Designing a minibinder against the DnaA C-terminal domain

A leucine partway along one target helix stands out at this site, surrounded by aromatic and aliphatic side chains of the starting binder. It belongs to a chromosomal replication initiator DnaA C-terminal domain-containing protein from the Sinorhizobium/Ensifer group. The binder has 73 residues and two helices. All structures here, and all effects on binding, are computed rather than measured.

Target sequence: MVENSELARQTRHYLAVRERLARPGDAAGRSARIKELEGQLADLASDNEAKGRRIARLEADLADAGARLLAQARILLGGRDTGASNEDGGDRAPIEEIVAAVLEDFPGVSWDDIISVRRERRLVKPRHACMRAVYERRRDLSLAGIGRIFHRDHTTVLAVVNDGGAGSGTAS

Starting binder: SYEELIRQFERKIRQESRIIRENREMLREARRKGAPESEIRRYERILSNAERARAMAKILKAKAERLLRLANQ

A model of the two together, with the target as the first chain:
């Protein structure tokens, strides 16, 4: 009696498990789950596309902001200094080029004359014109820097650039 | 790149700061000596332009720093 009862219980359990696995409702349940998962995949794909469009728009906005910054940078860095140089590390017209242009108005005066320590009267006006031109064109140079180029003290350079070309003999 | 622009703006700020310092000294000396008004106005114009350029360089540097941070996200 007890053995028959346990065997009968085990048999019912096995048959119940087997029947649940074979039920047609399980096939319909699997089909409904497949449809649900397909819907979830479609939603994720849609979200992924929307995020892709947003990323592309944000990247375009960043590129546009960068282009505007570069345009403002070019005005600040290039247009004020002459517009001659293209953002190549702050290069300016070579000092020798500036001086050569000035010396076209002073025949017989050379670059070597201008940078010499000599204090000849004939060199006063040419040297002062060169100092002013360098001051105007090379805003990256200090008065002391200009003074080193022309072997003059910065107060001499100051007097020259302040004098505005009046030709005072005191600055020589 | 934004890093290069930042370096260029920093260099510009230093250059304009030097111009401001030197021309403030020259203006102060010119006023003390009673220099002509035309000389005074020239220094004032140089200072106004240099201060404006330095201010713009600081603004553009800050913009470049923001864009660099956004690009690295």
């Amino acid at each position: 009696m007890v053995e028959n009862s346990e065997l009968a219980r085990q048999t019912r359990h096995y048959l119940a498990v087997r029947e649940r696995l074979a039920r047609p409702g399980d096939a319909a349940g699997r089909s409904a789950r497949i449809k649900e998962l397909e819907g979830q995949l479609a939603d994720l794909a849609s979200d992924n596309e929307a995020k892709g469009r947003r990323i592309a728009r944000l990247e375009a906005d960043l590129a546009d902001a960068g282009a505007r910054l570069l345009a403002q940078a070019r005005i600040l860095l290039g247009g004020r200094d002459t517009g001659a140089s293209n953002e190549d590390g702050g290069d300016r017209a070579p000092i020798e080029e500036i001086v050569a242009a000035v010396l076209e108005d002073f025949p017989g005066v050379s670059w070597d004359d201008i940078i010499s320590v000599r204090r000849e009267r004939r060199l006063v006006k040419p040297r002062h014109a060169c100092m002013r031109a360098v001051y105007e064109r090379r805003r990256d140079l200090s008065l002391a820097g200009i003074g080193r180029i022309f072997h003059r003290d910065h107060t001499t350079v100051l007097a020259v650039v302040n004098d505005g070309g009046a030709g005072s003999g005191t600055a020589s | 790149s934004y890093e290069e622009l930042i370096r260029q703006f920093e260099r510009k700020i230093r250059q304009e700061s030097r111009i401001i310092r030197e021309n403030r000294e020259m203006l102060r000396e010119a006023r003390r000596k009673g220099a002509p008004e035309s000389e005074i106005r020239r220094y004032e114009r140089i200072l106004s332009n240099a201060e404006r350029a330095r201010a713009m360089a600081k603004i553009l540097k800050a913009k470049a720093e923001r864009l660099l941070r956004l690009a690295n996200q």

That leucine is target Leu69, and the binder meets it with Tyr2, Leu5 and Phe9 from helix 1 and Leu60 and Leu67 from helix 2. Target Leu62, Leu70, Leu76 and Leu77 extend the hydrophobic strip. Every substitution below is in the binder, and each variant is compared with the parent sequence, the best design so far.

The first variant combines p.Ala53His and p.Ala64Val and is predicted to be very damaging. These helix 2 alanines only graze target Leu76 and Leu69, respectively. Larger side chains may not fit there, but the variant has no reliable modelled placement to inspect.

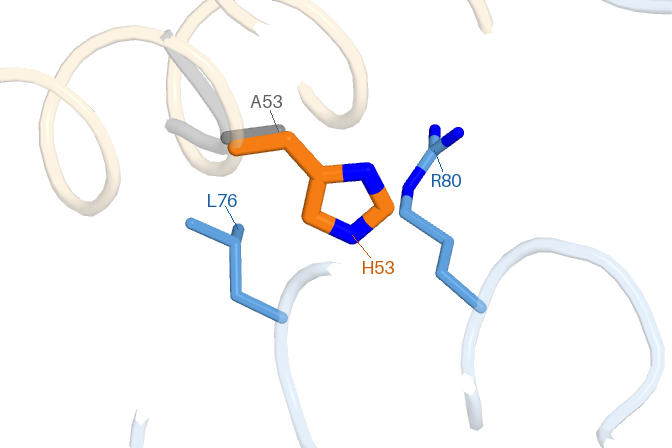
Binder p.Ala53His on the parent pose, with the old side chain gray, the new one orange, and target Leu76 and Arg80 blue. The close-ups each come from a single predicted structure, whose polar contacts are dashed; the discussion ignores those that don't recur across predictions.

With p.Leu5Val, p.Arg42Met and p.Leu60Asp, predicted binding is far weaker. Binder Leu5 rests on target Leu69 and Leu70, Arg42 brushes Asn162, and Leu60 covers Leu69, Gln72 and Leu76. The new contacts are uncertain. Burying a carboxylate among leucines is a plausible cost, though it is not tested alone.

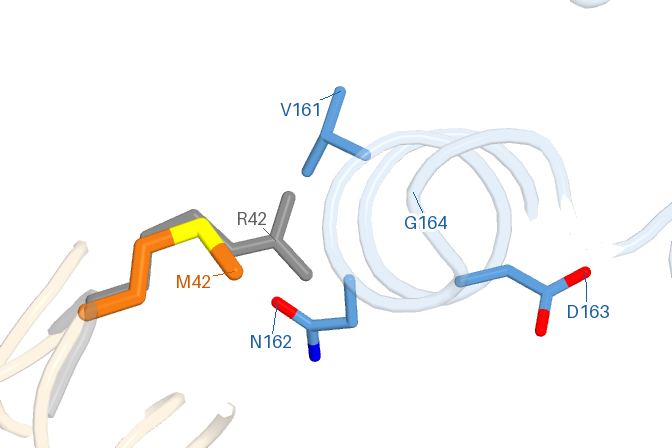
Binder p.Arg42Met on the parent pose, near target Val161 and Asn162.

Together, p.Arg11Asn, p.Gln15Lys and p.Ala64Ile are predicted to destabilize the complex greatly. On binder helix 1, Arg11 has no lasting partner and Gln15 skims target Asp140. No dependable binding mode emerges, and bulk at binder position 64 is again a suspect.

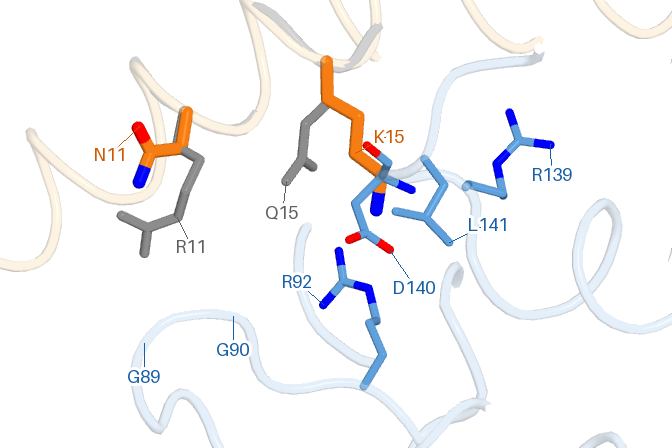
Binder p.Gln15Lys and p.Arg11Asn on the parent pose, with target Arg92 and Asp140.

The modelled interaction gets weaker with p.Ala57Met and p.Leu60Thr. Both helix 2 positions face target Leu76, which Ala57 only just reaches. Methionine might crowd it while threonine covers less of the strip, but the variant's placement is uncertain.

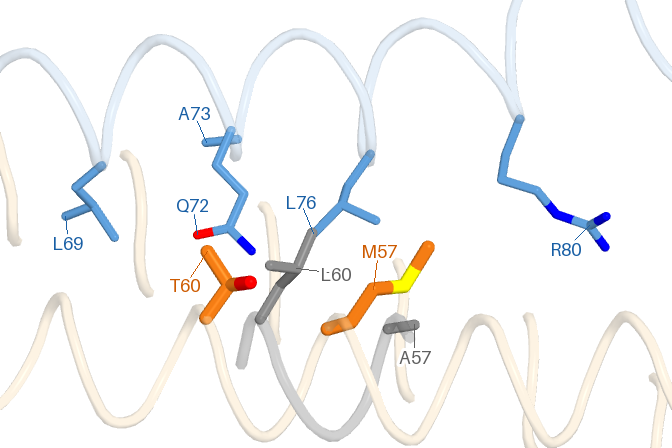
Binder p.Leu60Thr and p.Ala57Met with target Leu69, Gln72 and Leu76.

A variant carrying p.Phe9Tyr, p.Glu22Pro and p.Leu67Ala is predicted to bind much more weakly. Binder Phe9 spans target Leu69, Ala73, Leu76 and Leu77, Glu22 grazes Ser142, and Leu67 meets Ala65 and Leu69. Without a trustworthy new pose, a buried hydroxyl, a proline within helix 1 and lost packing all remain possible causes.

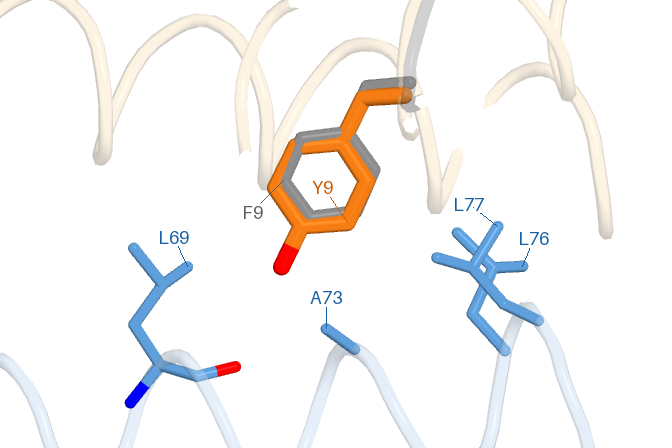
Binder p.Phe9Tyr on the parent pose, with target Leu69, Ala73, Leu76 and Leu77.

The pair p.Ser38Gln and p.Arg45Gln is predicted to be advantageous. Neither original helix 2 residue holds a steady contact. Now the binder shifts, and its Gln38 hydrogen-bonds to target Tyr135 and Asn162 and leans on Leu158, while its Gln45 brushes Arg139. Binder Pro36 and Glu39 also meet target Leu158 and Leu143, respectively, although Lys12 approaches the similarly charged target Arg92. The longer amide at 38 and the reduced positive charge at 45 may both help. This becomes the parent sequence.

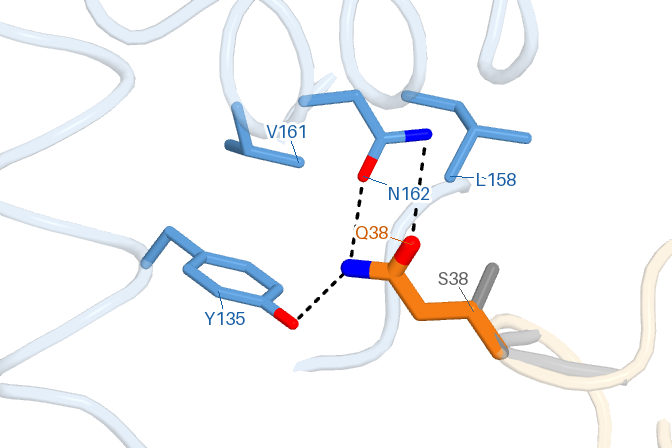
Binder p.Ser38Gln in the new pose, with target Tyr135, Leu158 and Asn162.

Predicted binding is weaker with p.Tyr2Gln, p.Arg42Ser and p.Leu67Gly. In the parent sequence, binder Arg42 hydrogen-bonds to the backbone of target Tyr135, Arg138 and Leu141. The pose shifts, and the short Ser42 meets target Leu158 and Asn162 instead. Binder Gln2 and Gly67 give up most or all of their hold on the strip. New contacts from binder Tyr43 to target His154 and Leu158 apparently do not compensate.

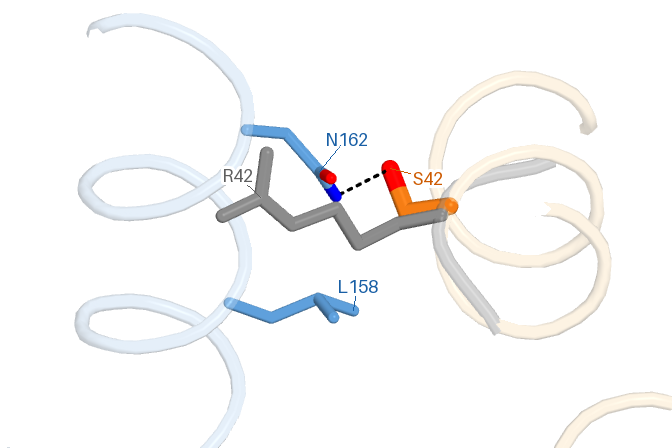
Binder p.Arg42Ser in the new pose, with target Leu158 and Asn162.

Combining p.Leu5Phe, p.Phe9Trp and p.Arg42Val is predicted to be severely damaging. The variant cannot be placed reliably. Larger rings may overfill the space around target Leu69, and a valine side chain cannot supply arginine's hydrogen bonds.

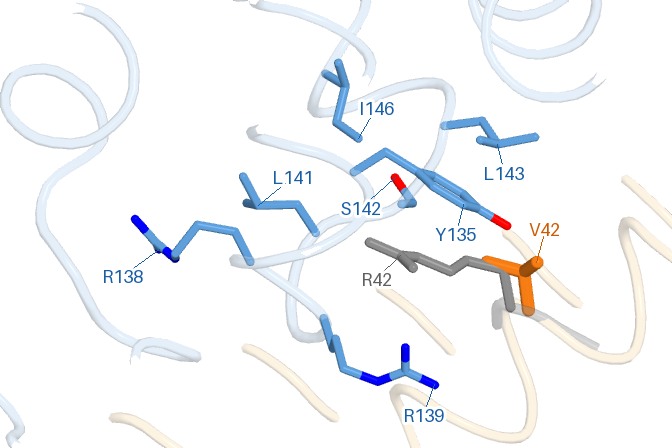
Binder p.Arg42Val on the parent pose, with target Tyr135, Arg138 and Leu141.

On its own, p.Met26Asp is predicted to stabilize the complex, and it is carried forward. Neither side chain at this helix 1 position touches the target steadily. Elsewhere, binder Glu39 gains contact with target His154, while Gln38 loses its bond to Tyr135 and Arg42 its packing against Arg139. These contacts do not clearly explain the gain; longer-range attraction to target Arg148 is one possibility.

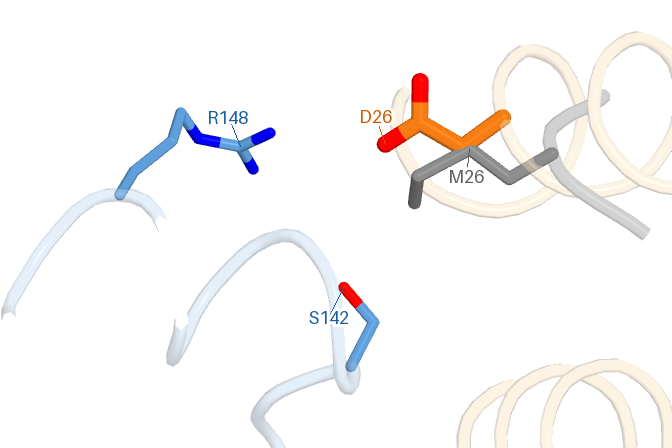
Binder p.Met26Asp with target Ser142 and Arg148.

The substitution p.Gln15Glu is predicted to be tolerated, with little change. Binder Gln15 skims target Gly89, whereas Glu15 forms a salt bridge with Arg92. That pairing may only repay the cost of shedding water. The parent sequence stays.

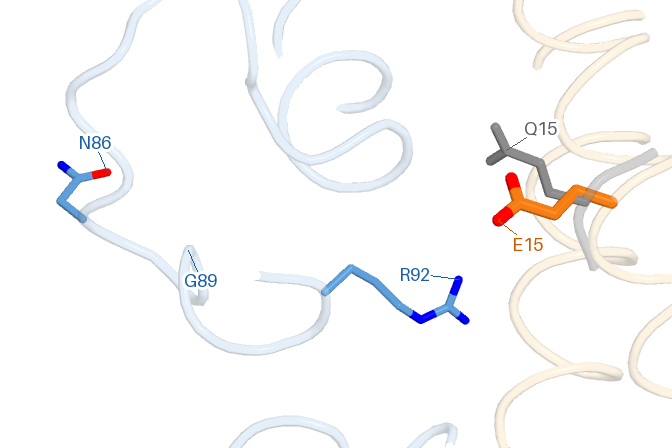
Binder p.Gln15Glu with target Asn86, Gly89 and Arg92.

With p.Ile46Leu, the modelled interaction gets weaker. Both isomers reach from helix 2 to target Asp140, Leu141 and Ser142, and binder Gln38 even regains its bond to target Tyr135. The contacts leave the loss unexplained, though isoleucine's branching may fit this loop better.

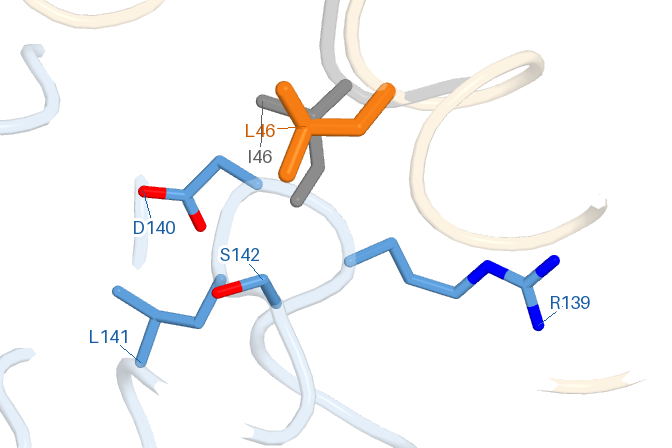
Binder p.Ile46Leu with target Asp140, Leu141 and Ser142.

The variant with p.Ala64Leu and p.Leu70Lys is predicted to bind more weakly. Binder Leu64 and Lys63 now press against target Leu69, but Tyr2, Leu5 and Phe9 lose it, suggesting that added bulk displaces helix 1. Binder Lys70 also abandons the hydrophobic contact with target Leu62, so either substitution could be responsible.

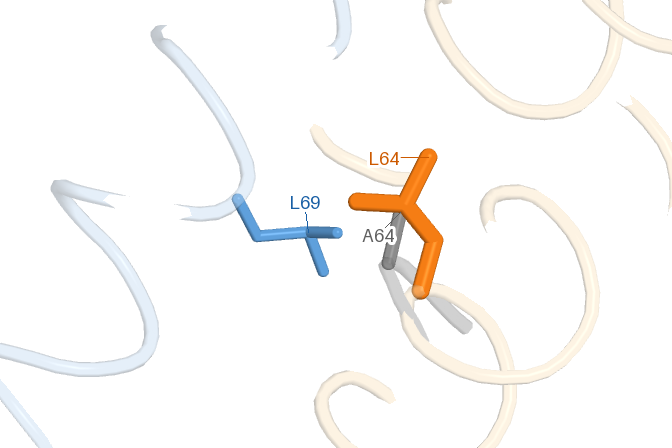
Binder p.Ala64Leu with target Leu69.

Pairing p.Gln15Glu with p.Lys63Gln leaves predicted binding about the same, and neither is kept. This time binder Glu15 finds no steady partner. On helix 2, Gln63 trades lysine's hydrogen bond to target Gln72 for glancing contact with Leu69 and Gln72, which suggests that bond contributes little.

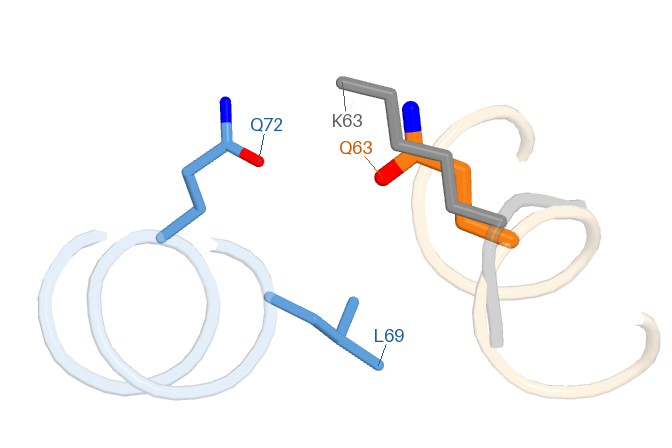
Binder p.Lys63Gln with target Leu69 and Gln72.

Near the end of helix 2, p.Leu70Met is predicted to be neutral. Methionine lies against target Leu62 as leucine does, so either hydrophobic side chain seems adequate. The parent sequence keeps leucine.

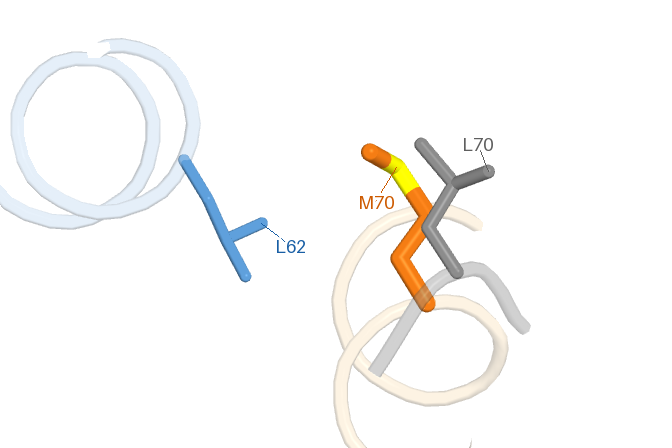
Binder p.Leu70Met with target Leu62.

A variant with p.Gln15Glu, p.Lys33Gln and p.Tyr43Thr is predicted to bind more tightly and becomes the parent sequence. On helix 1, Gln33 hydrogen-bonds to target His154, where lysine had no steady contact, and Glu15 merely grazes Arg92. On helix 2, Thr43 largely vacates tyrosine's place against target Ser142. Binder Asp26 now hydrogen-bonds to that serine and forms a salt bridge with target Arg148, perhaps because threonine leaves room. Since p.Gln15Glu was neutral alone, the other substitutions are likelier contributors, but their effects cannot be separated.

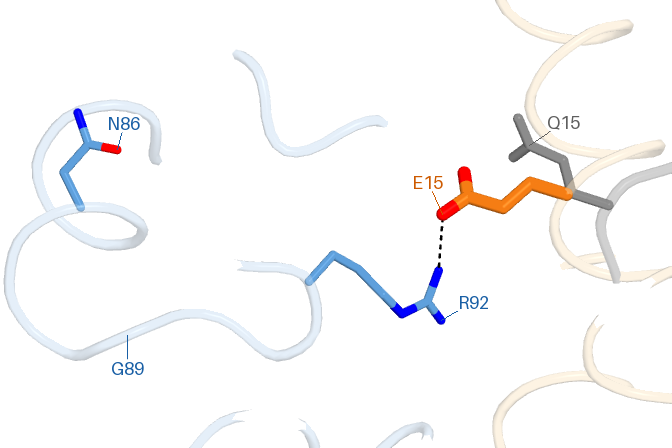
Binder p.Gln15Glu beside target Gly89 and Arg92.

With p.Lys12Leu and p.Ile19Gln, both in helix 1, predicted binding is far weaker. Binder Leu12 removes the like-charge encounter with target Arg92 and keeps Leu76, but exchanges Leu77 for Arg80. Binder Gln19 hydrogen-bonds to the backbone of target Asp140, which isoleucine only brushed. These changes do not account for so large a loss.

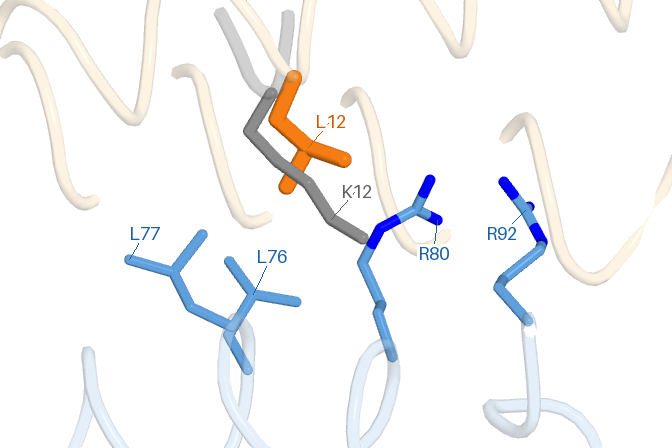
Binder p.Lys12Leu with target Leu76, Leu77, Arg80 and Arg92.

The best design overall carries p.Gln15Glu, p.Met26Asp, p.Lys33Gln, p.Ser38Gln, p.Tyr43Thr and p.Arg45Gln. It is predicted to bind far more tightly than the starting binder, with a confidently modelled interface.

Final sequence: SYEELIRQFERKIREESRIIRENREDLREARRQGAPEQEIRRTEQILSNAERARAMAKILKAKAERLLRLANQ

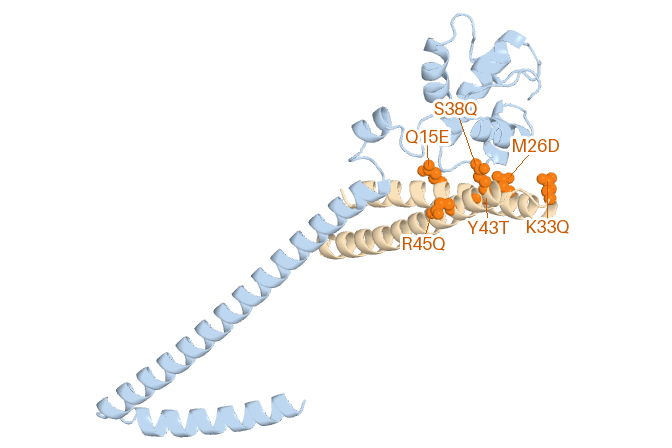
The final complex, with the target pale blue, the binder pale orange and side chains that differ from the start as orange spheres.

The predictions favor a binder that covers two different surfaces. Against the target's leucine strip, they favor retaining binder Tyr2, Leu5, Phe9, Leu60 and Leu67, with leucine or methionine at 70 and small residues at 53, 57 and 64. Added bulk, shortened side chains and new charges in this patch are best avoided, although that evidence comes from combined substitutions.

Against the more polar target surface from Tyr135 to Asn162, the predictions favor binder Arg42 for backbone hydrogen bonds, isoleucine over leucine at 46, and aspartate at 26 near target Ser142 and Arg148. They also favor hydrogen-bonding glutamines at binder positions 33 and 38, in the company of Thr43 and Gln45. Binder Lys12 and Ile19 are safest left in place, and an extra hydrogen bond or salt bridge does not by itself ensure stronger predicted binding.